The target was the ubiquitin-like protein ATG12B from Streptophyta.

Target sequence: MATESPNSVQKIVVHLRATGGAPILKQSKFKVSGSDKFANVIDFLRRQLHSDSLFVYVNSAFSPNPDESVIDLYNNFGFDGKLVVNYACSMAWG

Starting antibody Fv, numbered sequentially along each chain: VH: EVQLVESGGGLVQPGGSLRLSCAASGFSINSYWMHWVRQAPGKGLEWVASIYAYYEYTSYADSVKGRFTISADTSKNTAYLQMNSLRAEDTAVYYCARDTGTALDYWGQGTLVTVSS VL: DIQMTQSPSSLSASVGDRVTITCRASQSIKNILAWYQQKPGKAPKLLIYSASSLQSGVPSRFSGSRSGTDFTLTISSLQPEDFATYYCQQNYRSPYTFGQGTKVEIK

Structure prediction before any mutation:
């Protein structure tokens, strides 16, 4: 059985970007452990925005599975230690 | 029992520096937003800064941005406020408080900072 | 930034009076508003969160309400221990601003 990579010690800078008229947070960056689930990012955003209606995606339209690790998302969509995460409070994509 | 105990206040000259501590017990600061709120003598409450320690996510009032730094040491369950380039208008009692996500439910007793020549 | 305008700045009342304090937000904060009580030399104490929810251990004579961006704290029958300064605060979006306070004094 292979030893798990030390992904849990790698910090990924999540850069939040407001879309669809969502409120712009004054602090748009935070550090997340690569071993965290994406659900943690979603939950943090929901609390910060006080919004029941929250859509979170990478690139233009990909909504990651909440159970996916942040390091896996970074490896697929990240660059230079950063993962750009878009958020919207609009129901437009339904 | 939830408790917050501030320390580190005192008398300091303008332009000086001071570091405040907020020792927490009865909960993990890693799981809550922590805030500093100040009150100048005879005046109202003014929010100063907040931190979510787990993500090192911070925010500051414009009046202190660039001069004050909020931080946390989760191994000591303690939040800090590093205050640099202090001014007379920074004179206040400084409270730390825990945030439930909707309100500040527990407050420390406060620590007095006096900036005077 | 969201401004919180609290009124009145002070009021005089007698024990047993019904007291009403108002707070207006300059833009929507939904119901993310709290009320605090502060006595001289003491830290603030949370009374009401989420505009109308009573914090544990706070007497039921305290109540809060919301109409749009207007928020009200009501003390139904003022008691001697209620003479204090009251603050509203929005915890909706940074900077987390307070109202300027309302001092409730003995008439």
């Amino acid at each position: 059985m292979a030893t798990e990579s030390p992904n849990s010690v790698q910090k990924i800078v999540v850069h939040l970007r407001a879309t669809g008229g969502a409120p712009i947070l004054k602090q748009s960056k935070f550090k997340v452990s690569g071993s965290d689930k994406f659900a943690n990012v979603i939950d943090f955003l929901r609390r910060q925005l006080h919004s029941d209606s929250l859509f979170v995606y990478v690139n233009s339209a990909f909504s990651p599975n909440p159970d996916e690790s942040v390091i896996d998302l970074y490896n697929n969509f990240g660059f230079d230690g950063k993962l750009v995460v878009n958020y919207a409070c609009s129901m437009a994509w339904g | 029992e939830v408790q917050l105990v501030e320390s580190g206040g005192g008398l300091v000259q303008p332009g000086g520096s001071l570091r405040l501590s907020c020792a927490a017990s009865g909960f993990s600061i890693n799981s809550y937003w922590m805030h500093w709120v100040r009150q100048a003598p005879g005046k109202g409450l003014e929010w100063v800064a907040s931190i979510y320690a787990y993500y090192e996510y911070t925010s500051y009032a414009d009046s202190v941005k660039g001069r004050f730094t909020i931080s946390a040491d989760t191994s000591k369950n303690t939040a800090y406020l590093q205050m640099n380039s202090l001014r007379a208008e920074d004179t206040a009692v400084y409270y730390c408080a825990r945030d439930t996500g909707t309100a500040l439910d527990y407050w420390g007793q406060g620590t007095l900072v006096t900036v005077s020549s | 930034d969201i401004q919180m305008t609290q009124s009145p700045s002070s009021l005089s009342a007698s024990v047993g009076d019904r007291v009403t304090i108002t707070c207006r937000a300059s833009q929507s904060i939904k119901n993310i508003l709290a009320w605090y009580q502060q006595k001289p030399g003491k830290a603030p104490k949370l009374l009401i969160y989420s505009a109308s929810s009573l914090q544990s251990g706070v007497p039921s004579r305290f109540s809060g309400s919301r109409s749009g961006t207007d928020f009200t704290l009501t003390i139904s029958s003022l008691q001697p221990e209620d003479f204090a300064t009251y603050y509203c605060q929005q915890n909706y979006r940074s900077p987390y601003t307070f109202g300027q306070g309302t001092k409730v004094e003995i008439k």

Every structure and every effect on binding described here was a computational prediction, and none was measured.

Trial 1 combined heavy Tyr52Gly with light Tyr92Val. For this variant, binding probably deteriorated sharply from that of the parent, the best design so far. Heavy Tyr52 in CDR-H2 had rested against target Phe44, while light Tyr92 in CDR-L3 had lain against target His50 and hydrogen-bonded to it through the backbone. The variant could not be placed reliably on the target. Losing aromatic surface at both sites was a plausible cause, though the two mutations could not be separated.

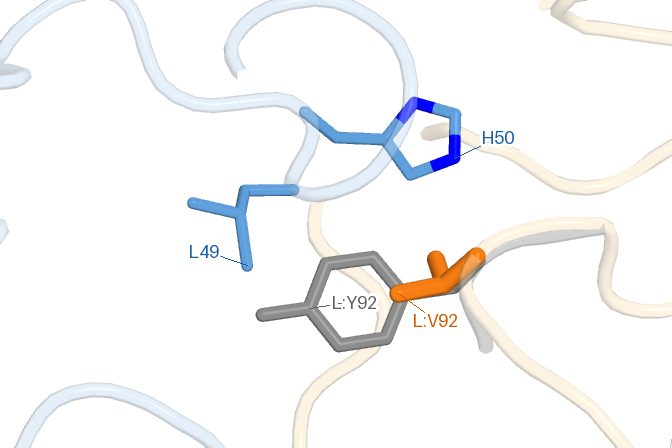
Light Tyr92Val near target Leu49 and His50, laid onto the parent's pose, with the old side chain gray, the new one orange and target residues blue. Only one of the repeated predictions is pictured each time, with dashes for its possible hydrogen bonds; a bond that most other predictions lack is treated as absent in the text.

Trial 2 made heavy Tyr55Glu. Versus the parent, this was probably a far weaker binder. The CDR-H2 tyrosine had nestled against target Phe30, Val32 and Phe44, paired backbone to backbone with Lys31, and hydrogen-bonded to the backbone of Asn40. No dependable binding position emerged with glutamate, which presumably offered too little nonpolar surface and brought a charge to a hydrophobic patch.

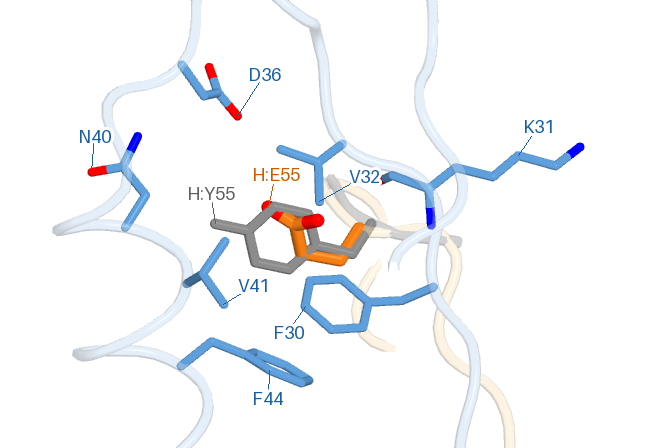
Heavy Tyr55Glu on the parent's pose, with target residues including Phe30, Val32 and Phe44.

Trial 3 paired heavy Thr58Ala with light Asn91Leu. Next to the parent, the variant was predicted to bind far worse. Heavy Thr58 had only grazed target Gln27, and light Asn91 had made a backbone hydrogen bond to target His50. The new complex was too uncertain to read. The old contacts did not explain so large a loss, since leucine can make the same backbone bond.

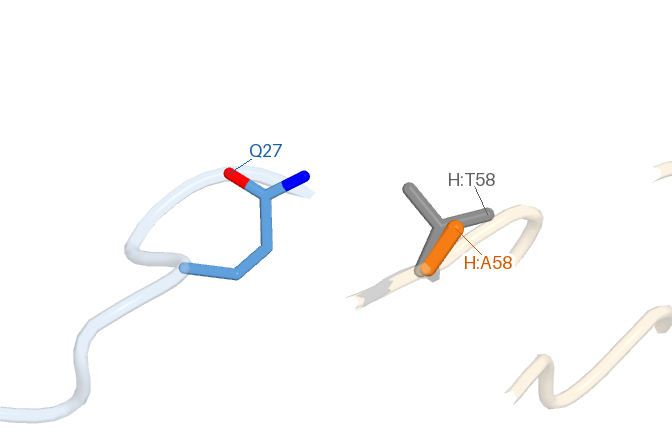
Heavy Thr58Ala beside target Gln27, laid onto the parent's pose.

Trial 4 introduced heavy Tyr52Arg and heavy Glu56Thr. In this model, they appeared to leave the antibody much worse at binding. Tyr52 had covered target Phe44 and Glu56 had formed a salt bridge with target Lys31, but the variant found no convincing placement. Both mutations made CDR-H2 more positive beside a surface bearing Lys11, Lys31 and Arg47, so repulsion may have compounded the loss of the ring and the salt bridge.

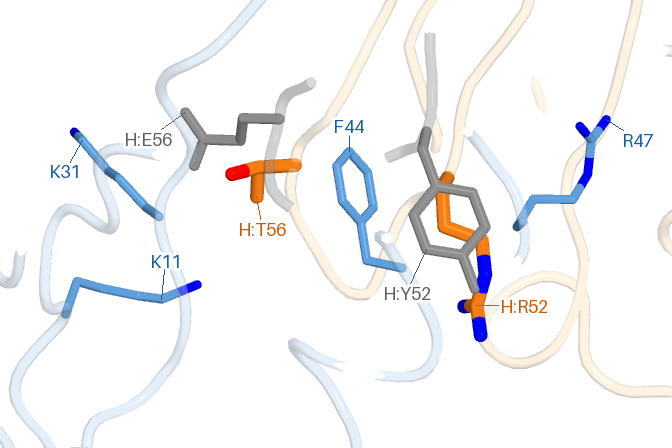
Heavy Tyr52Arg and Glu56Thr with target Lys11, Lys31, Phe44 and Arg47.

Trial 5 combined heavy Thr58Phe with light Arg93Leu. For this variant, binding probably improved. Where threonine had brushed target Gln27, heavy Phe58 made a backbone hydrogen bond to it, and neighbouring heavy Tyr57 gained contact with target Lys29. Light Leu93 lay against target Pro23, as arginine had. A better-seated CDR-H2 or a more suitable nonpolar partner for proline could have accounted for the gain. Both mutations were carried forward.

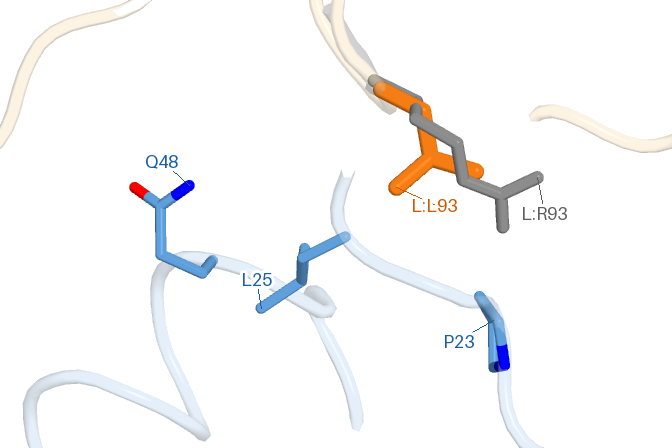
Light Arg93Leu with target Pro23, Leu25 and Gln48.

Trial 6 made heavy Tyr55Asn. Versus the new parent, this was probably a much weaker binder. Tyr55 had still touched target Phe30, Val32 and Phe44 and paired with the Lys31 backbone, whereas the asparagine variant had no trustworthy pose. Because asparagine is neutral, charge alone was unlikely to explain the earlier glutamate result. Both had removed the large ring.

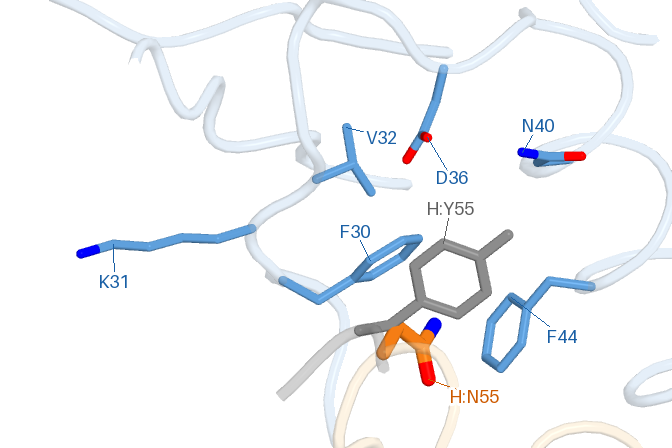
Heavy Tyr55Asn with target residues including Phe30, Lys31, Val32 and Phe44.

Trial 7 made heavy Ser59Asn. Next to the parent, the variant was predicted to bind better. The CDR-H2 serine had held no consistent contact, while asparagine hydrogen-bonded to the backbone of target Gln27. Its longer side chain apparently reached a group that serine could not. The mutation joined the parent.

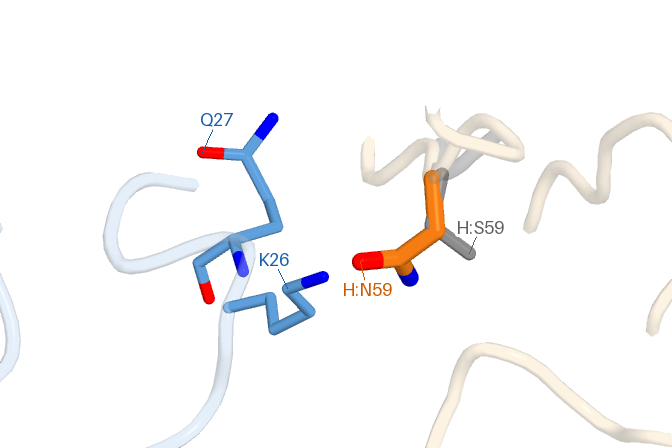
Heavy Ser59Asn beside target Lys26 and Gln27.

Trial 8 paired heavy Tyr55Asp with heavy Phe58Glu. In this model, the pair appeared to weaken binding greatly. The parent had used Tyr55 on the target's hydrophobic patch and the Phe58 backbone on target Gln27; the variant's position was unresolved. Given the single mutations at heavy 55, aspartate could have been enough, leaving the effect of Glu58 unknown.

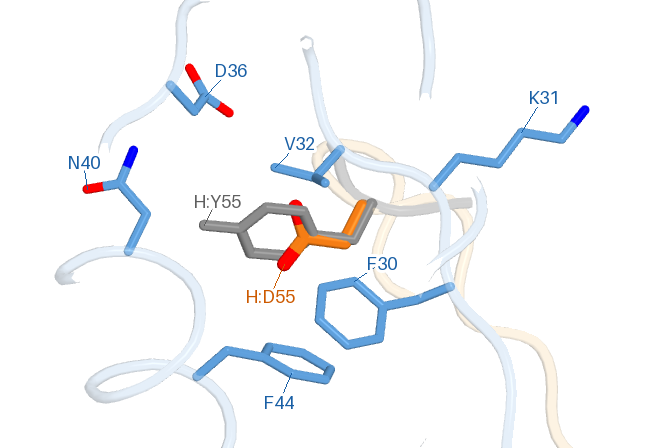
Heavy Tyr55Asp on the parent's pose, with target residues including Phe30, Val32 and Phe44.

Trial 9 combined heavy Tyr55Asp with heavy Glu56Trp. For this variant, binding probably deteriorated severely. Besides removing the Tyr55 ring, it gave up the glutamate that had lain along target Lys31 and formed a salt bridge with it. Again no reliable complex emerged, suggesting that an aromatic residue one position along could not stand in for the tyrosine.

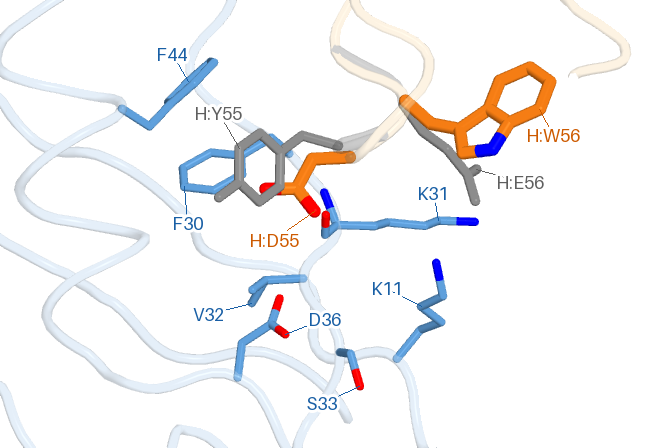
Heavy Tyr55Asp and Glu56Trp on the parent's pose, with target residues including Lys11, Phe30, Lys31 and Phe44.

Trial 10 introduced light Lys30Asn and light Ser94Glu. Versus the parent, this was probably the weaker binder. Light Lys30 in CDR-L1 had hydrogen-bonded to the backbone of target His50, which the shorter asparagine only skimmed. Light Glu94 grazed target Lys26, as serine had, and also Gln48. New contacts linked heavy Trp33 to target Arg47, heavy Glu56 to target Lys11, and the heavy Gly101 backbone to target His50. These may not have offset the lost lysine bond, although Glu94 could also have been responsible.

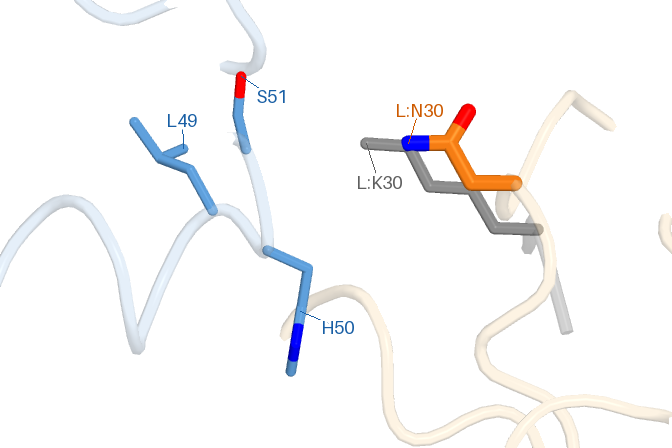
Light Lys30Asn with target Leu49, His50 and Ser51.

Trial 11 made light Asn91Val. Next to the parent, the variant was predicted to bind about equally well. Valine kept the backbone hydrogen bond to target His50, and light Lys30 gained one to the backbone of target Leu49. The asparagine amide therefore seemed dispensable, though this did not show whether leucine had been tolerated in trial 3. The parent kept Asn91.

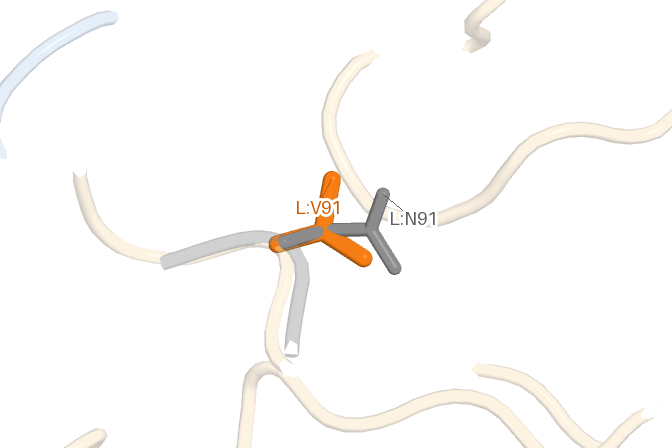
Light Asn91Val, with no target residue close enough to be drawn.

Trial 12 paired heavy Trp33Gln with light Ser94Gln. In this model, they appeared to leave the antibody far better at binding. The CDR-H1 tryptophan had pressed against target Phe44 and Gln48 and hydrogen-bonded to the latter; glutamine kept only the hydrogen bond. Light Gln94 brushed target Gln48 as well as Lys26. Meanwhile heavy Tyr52 regained contact with target Phe44, heavy Tyr57 reached target Gln48, and heavy Glu56 added a salt bridge to target Lys11. Less bulk at heavy 33 may have let CDR-H2 settle closer, but neither mutation was tested alone. Both were carried forward.

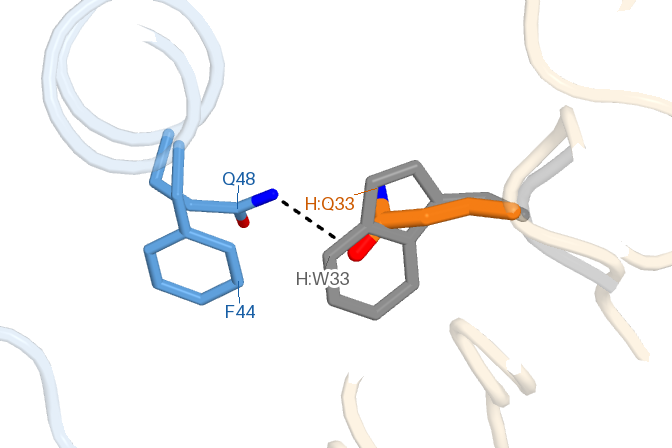
Heavy Trp33Gln with target Phe44 and Gln48.

Trial 13 made heavy Gly101Thr. For this variant, binding probably persisted about unchanged. The CDR-H3 glycine had made a backbone hydrogen bond to target His50, and threonine instead leaned on target Arg47. The exchange seemed roughly even, and glycine stayed.

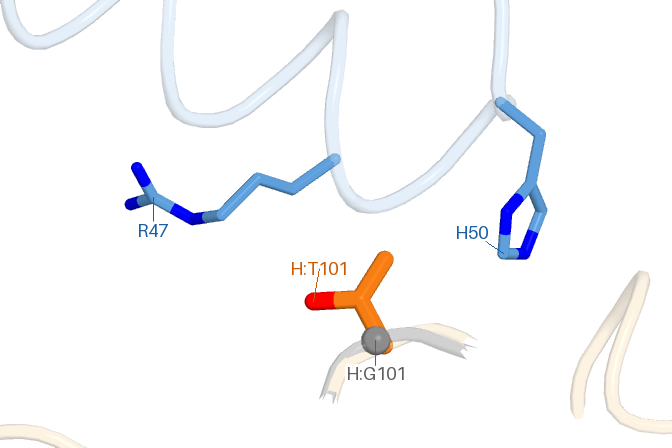
Heavy Gly101Thr with target Arg47 and His50.

Trial 14 combined heavy Tyr54His with heavy Tyr55Gly. Versus the parent, this was probably a far weaker binder. Tyr54 had lain against target Asp36 and hydrogen-bonded to it, while Tyr55 had covered target Phe30 and Phe44. The variant could not be positioned with any certainty. Glycine likely left the hydrophobic patch bare and loosened the loop, obscuring any effect of the histidine.

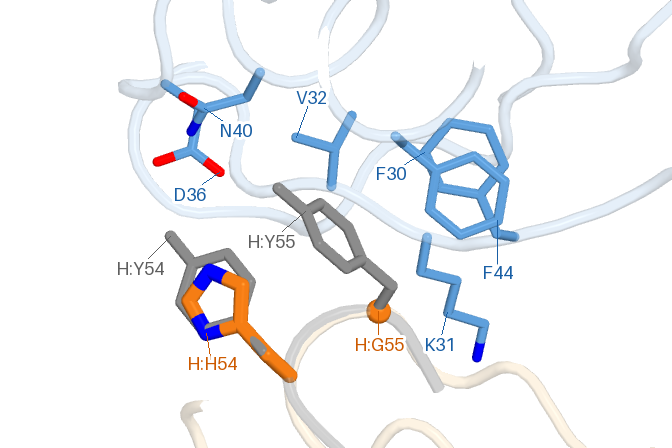
Heavy Tyr54His and Tyr55Gly on the parent's pose, with target residues including Phe30, Asp36 and Phe44.

Trial 15 introduced heavy Thr100Lys and light Leu93Lys. Next to the parent, the variant was predicted to bind worse. Heavy 100 in CDR-H3 had no lasting target contact with either residue. Light Lys93 lost leucine's contact with target Pro23, and adjacent light Tyr92 lost its backbone hydrogen bond to target His50. This pointed toward a disturbed CDR-L3, though extra positive charge at either site could have contributed.

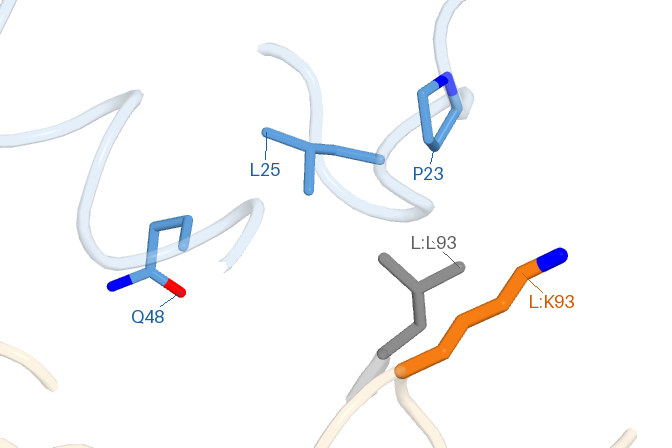
Light Leu93Lys with target Pro23, Leu25 and Gln48.

Trial 16 paired heavy Tyr54Phe with heavy Tyr55His. In this model, the pair appeared to leave binding much poorer. Lacking the hydroxyl, heavy Phe54 lost the hydrogen bond to target Asp36 and only skimmed that residue, Lys11 and Lys31. Heavy His55 still touched target Phe30 and Phe44, kept the backbone pairing with Lys31 and added a hydrogen bond to that backbone. The missing hydroxyl was thus a plausible cause, but a smaller, more polar ring at 55 might also have made the same contacts less well.

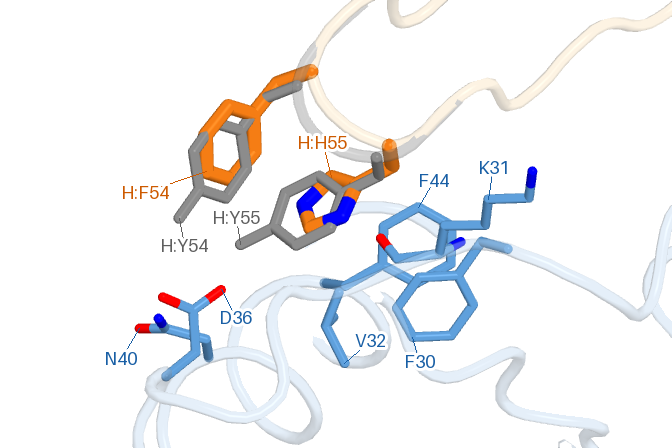
Heavy Tyr54Phe and Tyr55His with target residues including Phe30, Lys31, Asp36 and Phe44.

The best design overall came from trial 12 and was predicted to bind far better than the start, with a confidently modelled interface. It carried heavy Trp33Gln, Thr58Phe and Ser59Asn, and light Arg93Leu and Ser94Gln.

Final sequence: VH: EVQLVESGGGLVQPGGSLRLSCAASGFSINSYQMHWVRQAPGKGLEWVASIYAYYEYFNYADSVKGRFTISADTSKNTAYLQMNSLRAEDTAVYYCARDTGTALDYWGQGTLVTVSS VL: DIQMTQSPSSLSASVGDRVTITCRASQSIKNILAWYQQKPGKAPKLLIYSASSLQSGVPSRFSGSRSGTDFTLTISSLQPEDFATYYCQQNYLQPYTFGQGTKVEIK

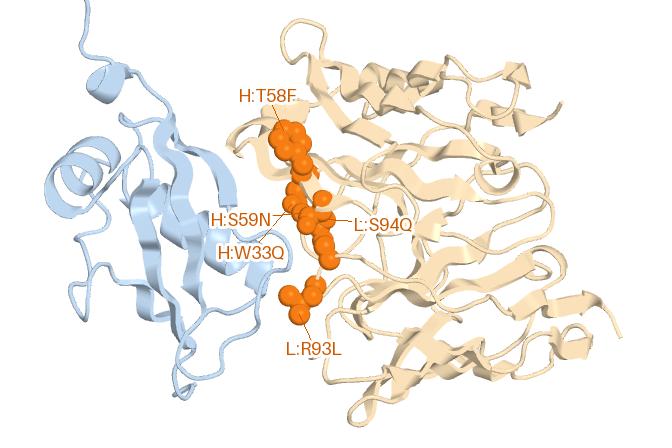
The final complex, with the target pale blue, the antibody pale orange and side chains that differ from the start as orange spheres.

The predictions favored an interface carried by CDR-H2, with tyrosines at heavy 52, 55 and 57 covering the target's Phe30 and Phe44 patch. Around them, they favored a hydrogen-bonding tyrosine at heavy 54 for target Asp36 and an acid at heavy 56 for target Lys11 and Lys31. Heavy Asp62 and light Asp1 likewise paired with target Lys26. Beside target Gln27, heavy Phe58 and Asn59 were preferred, although the Asn59 hydrogen bond was no longer evident in the final model. Glutamines at heavy 33 and light 94 were favored as a pair near target Gln48.

On the light chain, the preferred design had a nonpolar residue at 93 for target Pro23, and Lys30, Ile32, Asn91 and Tyr92 around target His50. Light 91 tolerated valine and heavy 101 tolerated threonine, without predicted gain. The changes to avoid were those that replaced heavy Tyr55 with a smaller or charged residue and, on the less certain evidence of paired mutations, those that removed the other interface tyrosines, heavy Glu56 or light Lys30, or added positive charge facing this basic surface.